# A helical minibinder against a bacterial PPOX class oxidoreductase

The starting design was an 81-residue minibinder that rested its first and third helices on the target, a bacterial PPOX class F420-dependent oxidoreductase. All structures and binding outcomes here are predictions from modelling, not measurements.

Target sequence: MRSRRRNCWKSNRLSHRRARMPPLTRQELDTFLREGKYVAKLATVKPDGAPYVNPVWYEYDGTHLYVIARARSQFLQHIREDPRVALCIDTPTPPYTRVLIEGIAEIIEQDWVEMGKRMALRYRGEEGLAYIEATRNRPRAMIRITPHHITSWKGGEWHRRYIDA

Starting binder: QFFDFDDDGDADQDNFEFNMFDSIEQAAKDEKNLKALLKYLEAQLAQAEAEGGDDDALDDLRDMVATAKAFLPLLRRRQRR

Predicted complex (target, then binder):
Amino acid sequence: MRSRRRNCWKSNRLSHRRARMPPLTRQELDTFLREGKYVAKLATVKPDGAPYVNPVWYEYDGTHLYVIARARSQFLQHIREDPRVALCIDTPTPPYTRVLIEGIAEIIEQDWVEMGKRMALRYRGEEGLAYIEATRNRPRAMIRITPHHITSWKGGEWHRRYIDA
Amino acid sequence: QFFDFDDDGDADQDNFEFNMFDSIEQAAKDEKNLKALLKYLEAQLAQAEAEGGDDDALDDLRDMVATAKAFLPLLRRRQRR
Repeated sequence: MRSRRRNCWKSNRLSHRRARMPPLTRQELDTFLREGKYVAKLATVKPDGAPYVNPVWYEYDGTHLYVIARARSQFLQHIREDPRVALCIDTPTPPYTRVLIEGIAEIIEQDWVEMGKRMALRYRGEEGLAYIEATRNRPRAMIRITPHHITSWKGGEWHRRYIDA
Repeated sequence: QFFDFDDDGDADQDNFEFNMFDSIEQAAKDEKNLKALLKYLEAQLAQAEAEGGDDDALDDLRDMVATAKAFLPLLRRRQRR
């Protein structure tokens, strides 16, 4: 189907514009990842090479993404053996802003509690903080994800890009 | 339904927090329901500890009890007048 509908401007042969969805600017990406409370869909590689995907909370610091995992989480064990990961972070309803991240995950030796509190506060407010405090003695691992490729699409901005470009 | 809690303990393990928050927040609509849930969870925990079950399942139940307890004062604050 890929171009079965054919872009109208190409079919018209008068179009000098290409249809494309605008990416987020760097500032917009930073704001979306730092301040958003959208569940990330984290993909990992199982021991047999098959994909696995699980919803997670994350924290973004401008460079890396962090996921805090219970020690017995399966996706944590996948990462121990194969550090390749991907994330999809997107809005659940229109306008559909979408961020796809490919990266490498490391299990880091950092105390997770303070980041866990910031993350939980952002996603759940006081209930999130209460959960972290009530369960802080439960063993968890901190996963640091270093992106090497990011693709994004800004929701609701597509027609302005066509008009302005 | 697109999922089945009865069939997949491994998937439940990776989704424990989401499952727990959904369950407790449904009860936390009012104080009476949250207290009833807490009493139920405490009884389940006491029975499971006496039976000497799976340590991971015990820890999950302990986390549910601790979290429900921690939600109670928050709910009371929201209902003040």

Binder helix 1 laid aromatic side chains against the target's Trp57 and Tyr131 and made hydrogen bonds around target Asn54. Helix 3 presented aspartates to the target's Arg70, Arg72 and Arg138, then ran along the target helix carrying Glu127. Each variant was compared with the template, meaning the best design up to that point. Mutations always refer to the binder.

## Along the two contact helices

Variant 1 changed phenylalanine 21 to tyrosine and phenylalanine 71 to valine. The first ring had lain against target Trp57 and Tyr131, the second against target Glu127 and Ala130. Interaction with the target was predicted to be strongly disfavoured. The tyrosine kept both aromatic neighbours and reached target Arg124 and Gly128, while the valine lost Ala130. A poorly accommodated hydroxyl or the thinner packing could have been responsible.

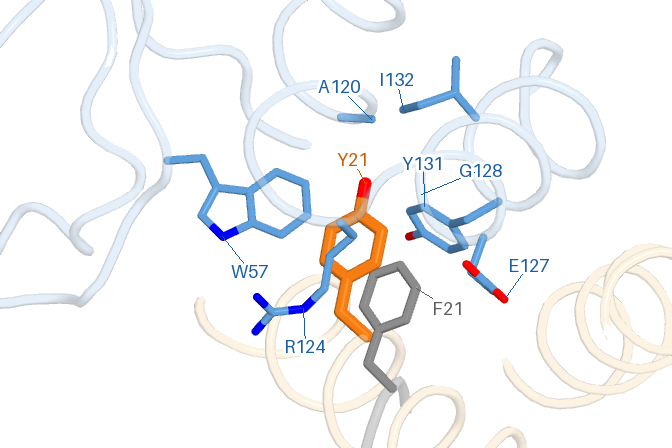
Phenylalanine 21 to tyrosine near target Trp57, Arg124 and Tyr131, with the old side chain gray, the new one orange and target residues blue. In every panel, a dashed line is a polar contact in that particular model; the text follows the consensus of the predictions, so the two can differ.

Variant 2 changed aspartate 60 to serine and alanine 66 to tyrosine. The aspartate had formed salt bridges with target Arg70 and Arg72; the alanine had only grazed target Ala134. Predicted recognition of the target deteriorated sharply. The serine made no lasting contact, and the tyrosine still only grazed Ala134. Removing a negative charge from between two arginines was the likelier cost, though the added bulk may have contributed.

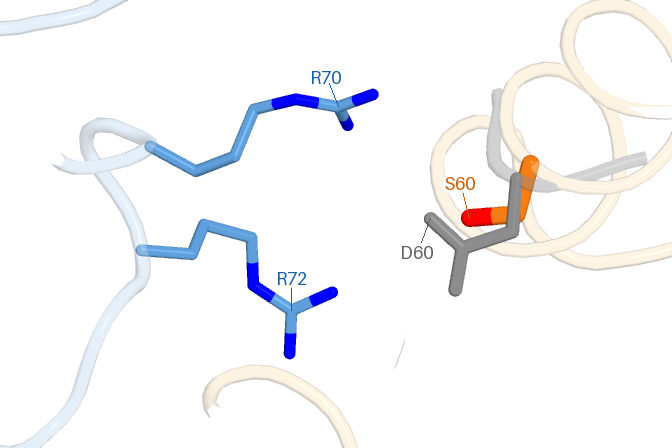
Aspartate 60 to serine beside target Arg70 and Arg72.

Variant 3 changed glutamine 13 to arginine and glutamate 17 to histidine. The glutamine had brushed target Arg70 and Arg72, while the glutamate lay against Arg70 and hydrogen-bonded to target Tyr131. The modelled interface became neither stronger nor weaker, and the template was retained. The histidine packed against target Trp57 and Tyr131. The new arginine made a backbone hydrogen bond to target Ser73 but brought its charge close to Arg72, so gains and losses may have cancelled.

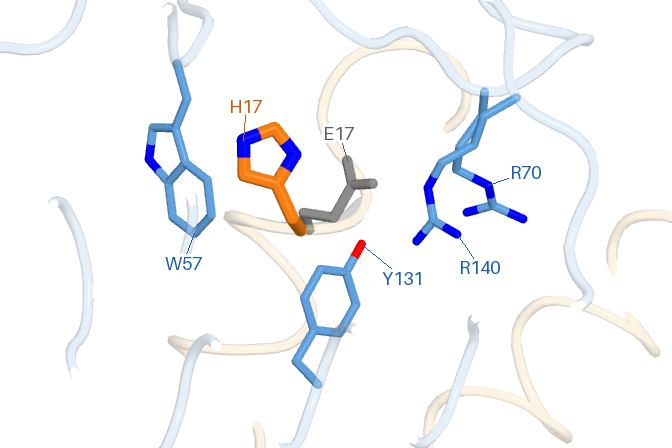
Glutamate 17 to histidine among target Trp57, Arg70, Tyr131 and Arg140.

Variant 4 changed glutamine 13 to lysine and aspartate 56 to arginine. The glutamine had sat at the fringe, and the aspartate had paired with target Arg72. The binder was expected to bind less tightly. The lysine found no stable partner, the new arginine faced Arg72, and the binder shifted, drawing its Phe16 and Glu17 off target Arg70. Repulsion between like charges was a plausible cause.

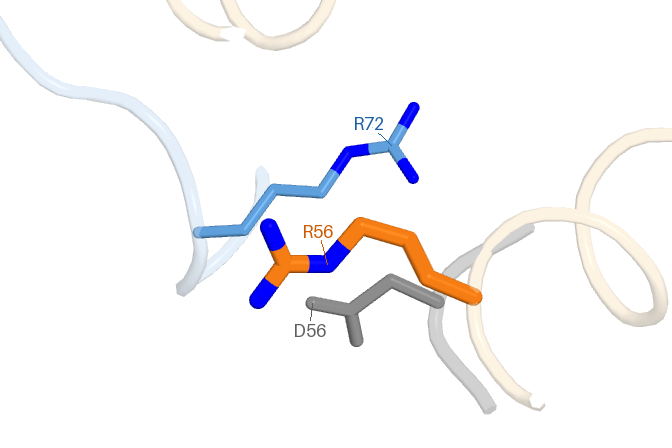
Aspartate 56 to arginine beside target Arg72.

## The edges of the interface

Variant 5 changed isoleucine 24 to leucine and glutamate 25 to glutamine. The isoleucine had no regular target contact, whereas the glutamate formed a salt bridge with target Arg124. According to the prediction, the pair made the binder better at holding the target, and this became the template. The leucine stayed clear of the target, the glutamine only skimmed Arg124, and binder Phe18 gained contact with target Val56. Exposed salt bridges often contribute little, and leucine suits helices better than isoleucine, but the contacts did not clearly explain the gain.

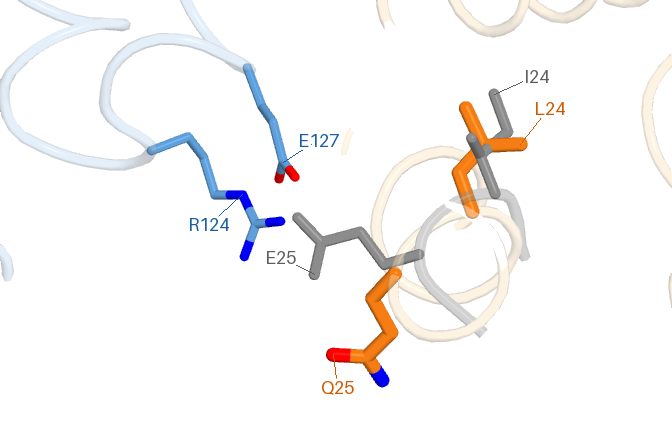
Glutamate 25 to glutamine and isoleucine 24 to leucine, with target Arg124 and Glu127.

Variant 6 changed aspartate 10 to lysine and aspartate 56 to asparagine. The former had rested on target Gln74; the latter had held target Arg72 through a salt bridge and a backbone hydrogen bond. For predicted binding, the pair was beneficial, and both mutations joined the template. The lysine added a backbone hydrogen bond to Gln74, and the asparagine still packed against Arg72. Binder Asp14 also gained a hydrogen bond to Gln74, and binder Asp63 a salt bridge to target Arg70. These additions may have outweighed the lost charge pair, although neither mutation was tested alone.

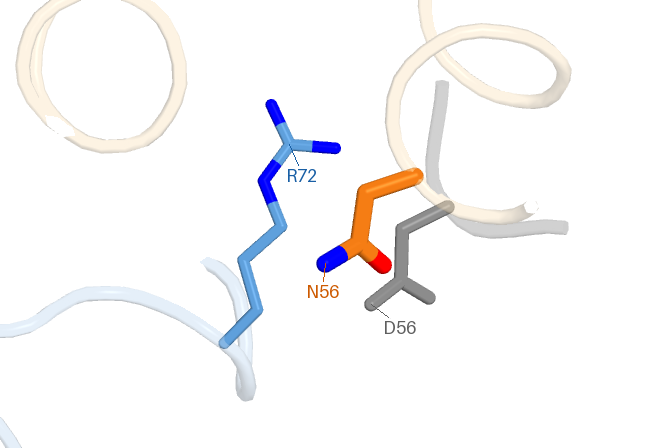
Aspartate 56 to asparagine beside target Arg72.

## The aromatic face of helix 1

Variant 7 changed glutamate 17 to glycine and phenylalanine 21 to valine. The glutamate had hydrogen-bonded to target Tyr131, and the ring had touched target Trp57, Arg124, Glu127 and Tyr131. Interaction was predicted to be disfavoured. The valine kept those neighbours and the glycine bonded to Tyr131 through its backbone, but binder Phe16 moved from target Arg70 toward Trp57. Valine offers less surface and glycine tends to loosen helices, so either could have hurt.

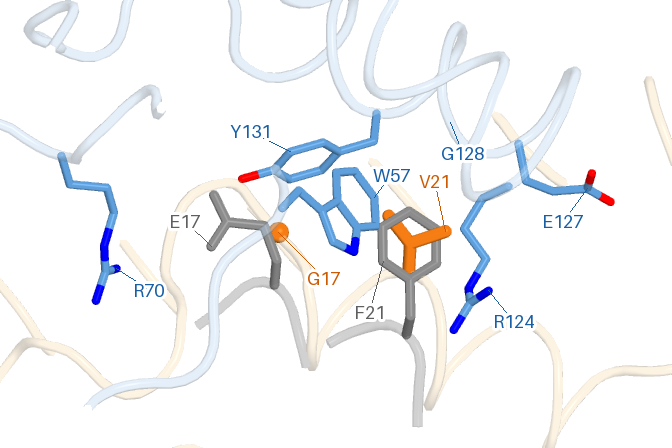
Phenylalanine 21 to valine and glutamate 17 to glycine near target Trp57, Arg70 and Tyr131.

Variant 8 changed phenylalanine 18 to isoleucine and glutamine 26 to glutamate. The ring had covered a hydrophobic patch of target Val39, Pro55, Val56 and Trp57, while the glutamine had no persistent contact. Recognition deteriorated in the model. The isoleucine no longer reached Val39, and the glutamate remained off the interface, suggesting that the smaller side chain underfilled the patch.

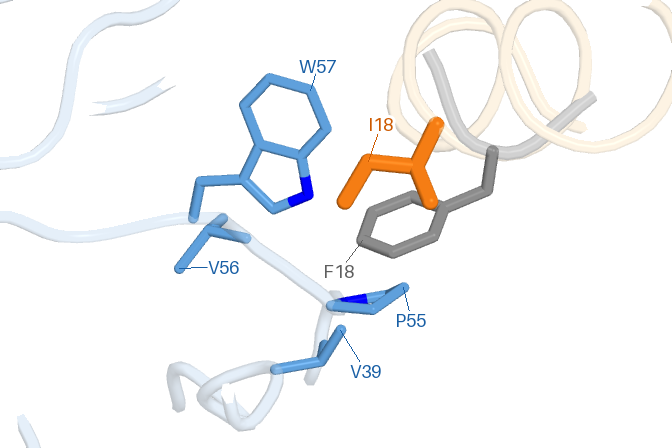
Phenylalanine 18 to isoleucine against target Val39, Pro55, Val56 and Trp57.

Variant 9 again changed phenylalanine 18 to isoleucine on that patch, now with glutamine 79 to asparagine, a position without steady target contact. The computed interface became weaker. The isoleucine touched only target Pro55 and Val56, and the asparagine gained no partner. A similar result with a different companion mutation pointed to the missing ring as the cause.

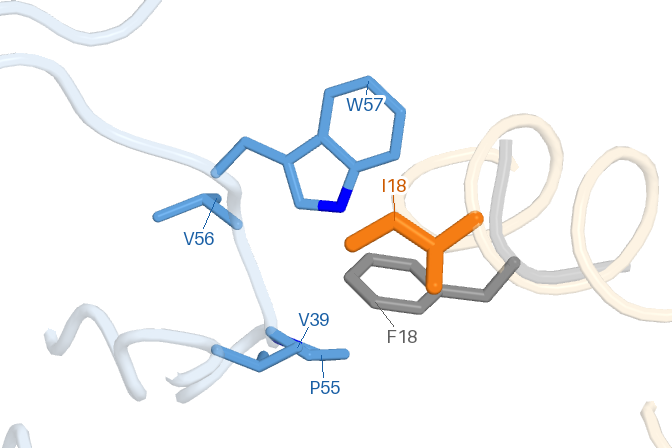
Phenylalanine 18 to isoleucine in variant 9, with target Val39, Pro55, Val56 and Trp57.

Variant 10 changed phenylalanine 18 to histidine and glutamine 25 to leucine, replacing the same ring and a residue that skimmed target Arg124. The binder was expected to bind less tightly. The leucine found target Glu127, but the histidine made no lasting target contact. Its smaller, polar ring probably suited the hydrophobic patch poorly.

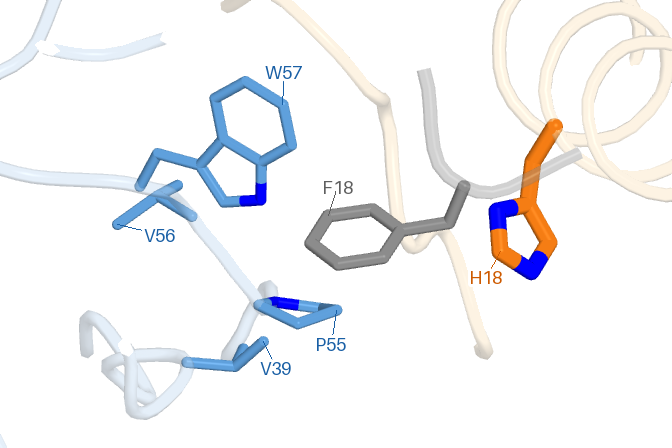
Phenylalanine 18 to histidine, with target Val39, Pro55, Val56 and Trp57.

Variant 11 changed phenylalanine 16 to leucine and phenylalanine 18 to methionine. The former had packed against target Arg70 and Tyr131, the latter across the hydrophobic patch. The prediction left the binder worse at holding the target. The leucine merely brushed target Arg72, and the methionine kept only target Pro55 and Val56. Hydrophobicity alone apparently could not replace these broad, flat rings.

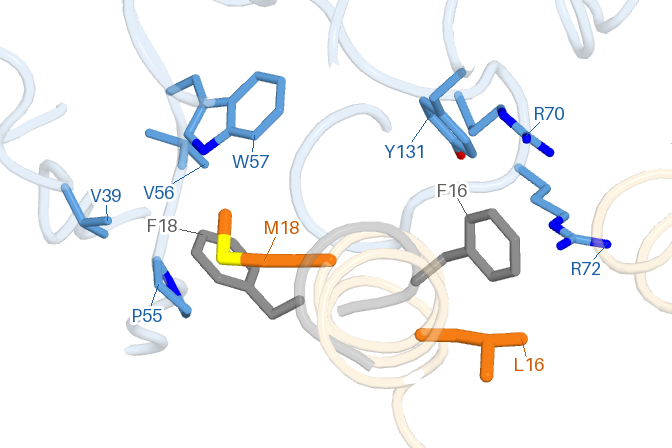
Phenylalanine 18 to methionine and phenylalanine 16 to leucine near target Pro55, Trp57, Arg70 and Tyr131.

## The polar contacts of both helices

Variant 12 changed glutamine 13 to proline and aspartate 63 to alanine. The glutamine now rested on target Arg72, and the aspartate bridged target Arg70 and Arg138 while touching Thr135. For modelled binding, the pair was detrimental. The alanine touched Arg138 without a compensating charge, and the proline made only glancing contacts. Both the lost salt bridges and proline's tendency to disturb helices were plausible causes.

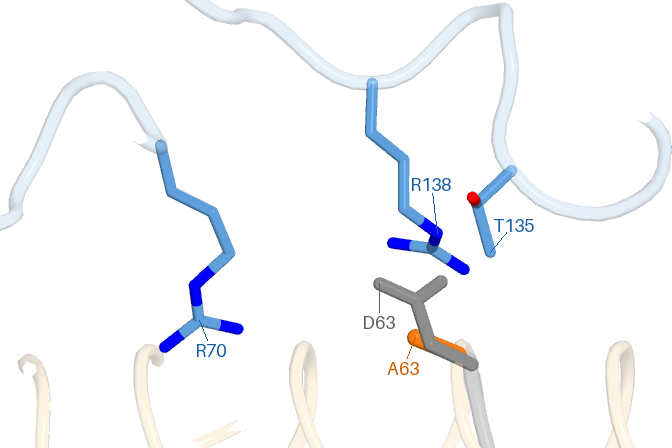
Aspartate 63 to alanine among target Arg70, Thr135 and Arg138.

Variant 13 changed aspartate 14 to glutamate and alanine 28 to valine. The aspartate had hydrogen-bonded to target Tyr52, Gln74 and, through a backbone bond, Asn54; the alanine had grazed target Glu127. Interaction was predicted to be disfavoured. The glutamate kept the Tyr52 bond and reached the backbone of target Gln74 and Phe75, but the bonds to Asn54 and the Gln74 side chain disappeared. The valine had no stable contact. With charge preserved, the extra length probably disturbed a closely fitted network.

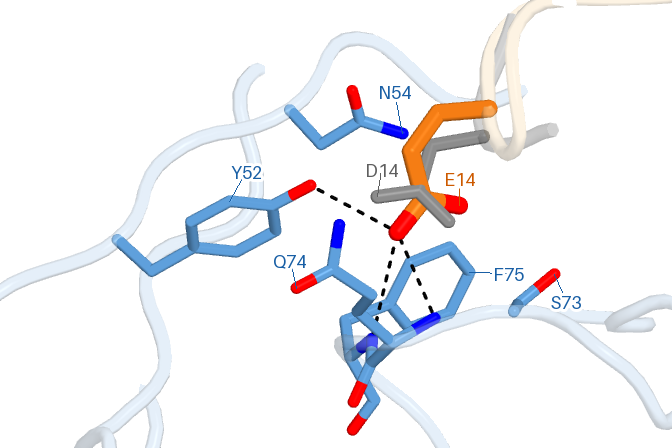
Aspartate 14 to glutamate among target Tyr52, Asn54, Ser73, Gln74 and Phe75.

Variant 14 changed aspartate 59 to tyrosine and alanine 70 to methionine. The aspartate had paired with target Arg138, and the alanine had lightly touched target Ala130 and Ala134. Predicted recognition deteriorated severely. The model could not place the binder reliably, so no new contacts could be read. A lost salt bridge or crowding against the target helix were possible explanations.

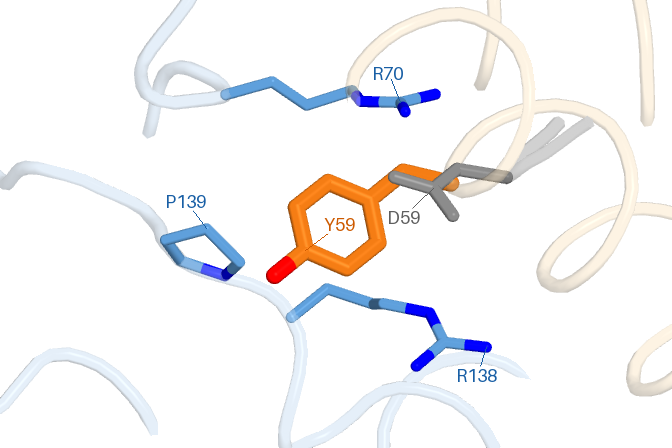
Aspartate 59 to tyrosine, with target Arg70, Arg138 and Pro139.

Variant 15 changed phenylalanine 16 to leucine and glutamate 17 to lysine. Both original residues had contacted target Tyr131, and the ring had also touched target Arg70. The modelled interface became much weaker. The binder shifted, the leucine lost contact, and the lysine lay against target Trp57 and Tyr131. Binder Asp60 also lost its salt bridge to Arg70. A positive charge near that arginine may have compounded the loss of the ring.

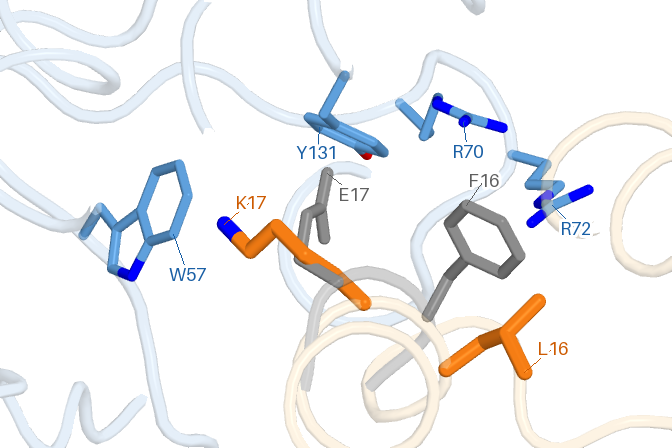
Glutamate 17 to lysine and phenylalanine 16 to leucine near target Trp57, Arg70, Arg72 and Tyr131.

Variant 16 changed glutamine 13 to tyrosine and aspartate 14 to lysine, replacing a contact with target Arg72 and the hydrogen bonds around target Tyr52 and Gln74. The binder was expected to bind far less tightly. It moved to a different pose, where neither new residue held the target. Lysine is long and cannot accept hydrogen bonds as a carboxylate does, which probably dismantled the network.

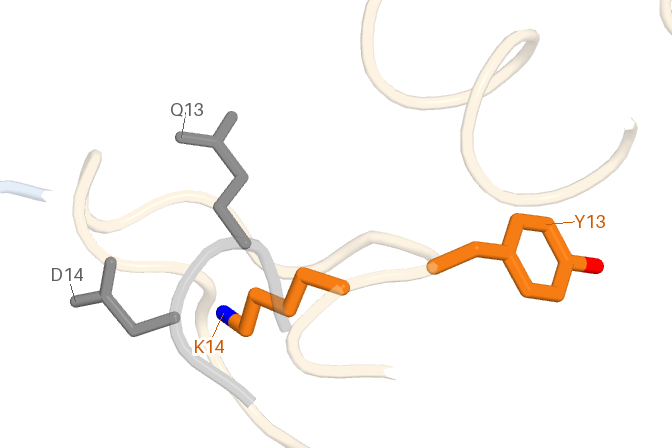
Aspartate 14 to lysine and glutamine 13 to tyrosine, with the old binder laid onto the new pose and no target residue near enough to draw.

## The interface as a whole

The best design was variant 6, carrying aspartate 10 to lysine, isoleucine 24 to leucine, glutamate 25 to glutamine and aspartate 56 to asparagine. Its interface was confidently modelled, and it was predicted to bind far better than the starting design.

Final binder: QFFDFDDDGKADQDNFEFNMFDSLQQAAKDEKNLKALLKYLEAQLAQAEAEGGDDNALDDLRDMVATAKAFLPLLRRRQRR

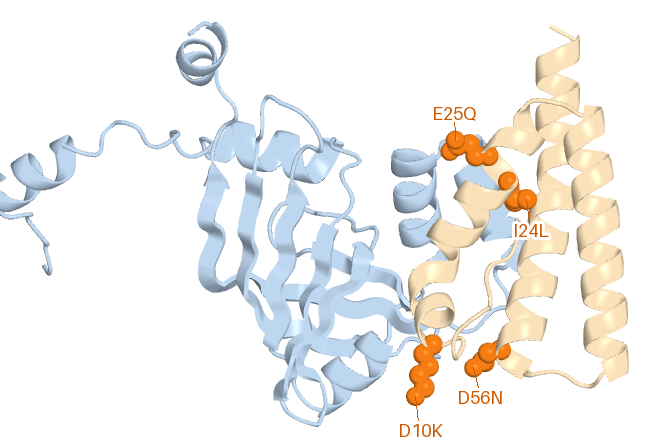
The whole final complex, with the target pale blue, the binder pale orange and side chains that differ from the start as orange spheres.

The predictions favoured a binder with a large hydrophobic ring at position 18, covering target Val39, Pro55, Val56 and Trp57, and a short carboxylate at 14, bonding to target Tyr52 and Gln74. They also favoured keeping phenylalanines at binder positions 16, 21 and 71, and aspartates at 59, 60 and 63 facing the target's arginines, although that evidence came from paired mutations.

At the edges, neutral amides served at binder positions 25 and 56, and lysine at 10, so not every salt bridge was needed. The predictions argued against smaller or more polar replacements for the rings, against glycine or proline in helix 1, and tentatively against bulk at 66 and 70. Above all among charge changes, they argued against positive side chains at 14, 17 and 56, where this target offered hydrogen-bond donors and arginines of its own.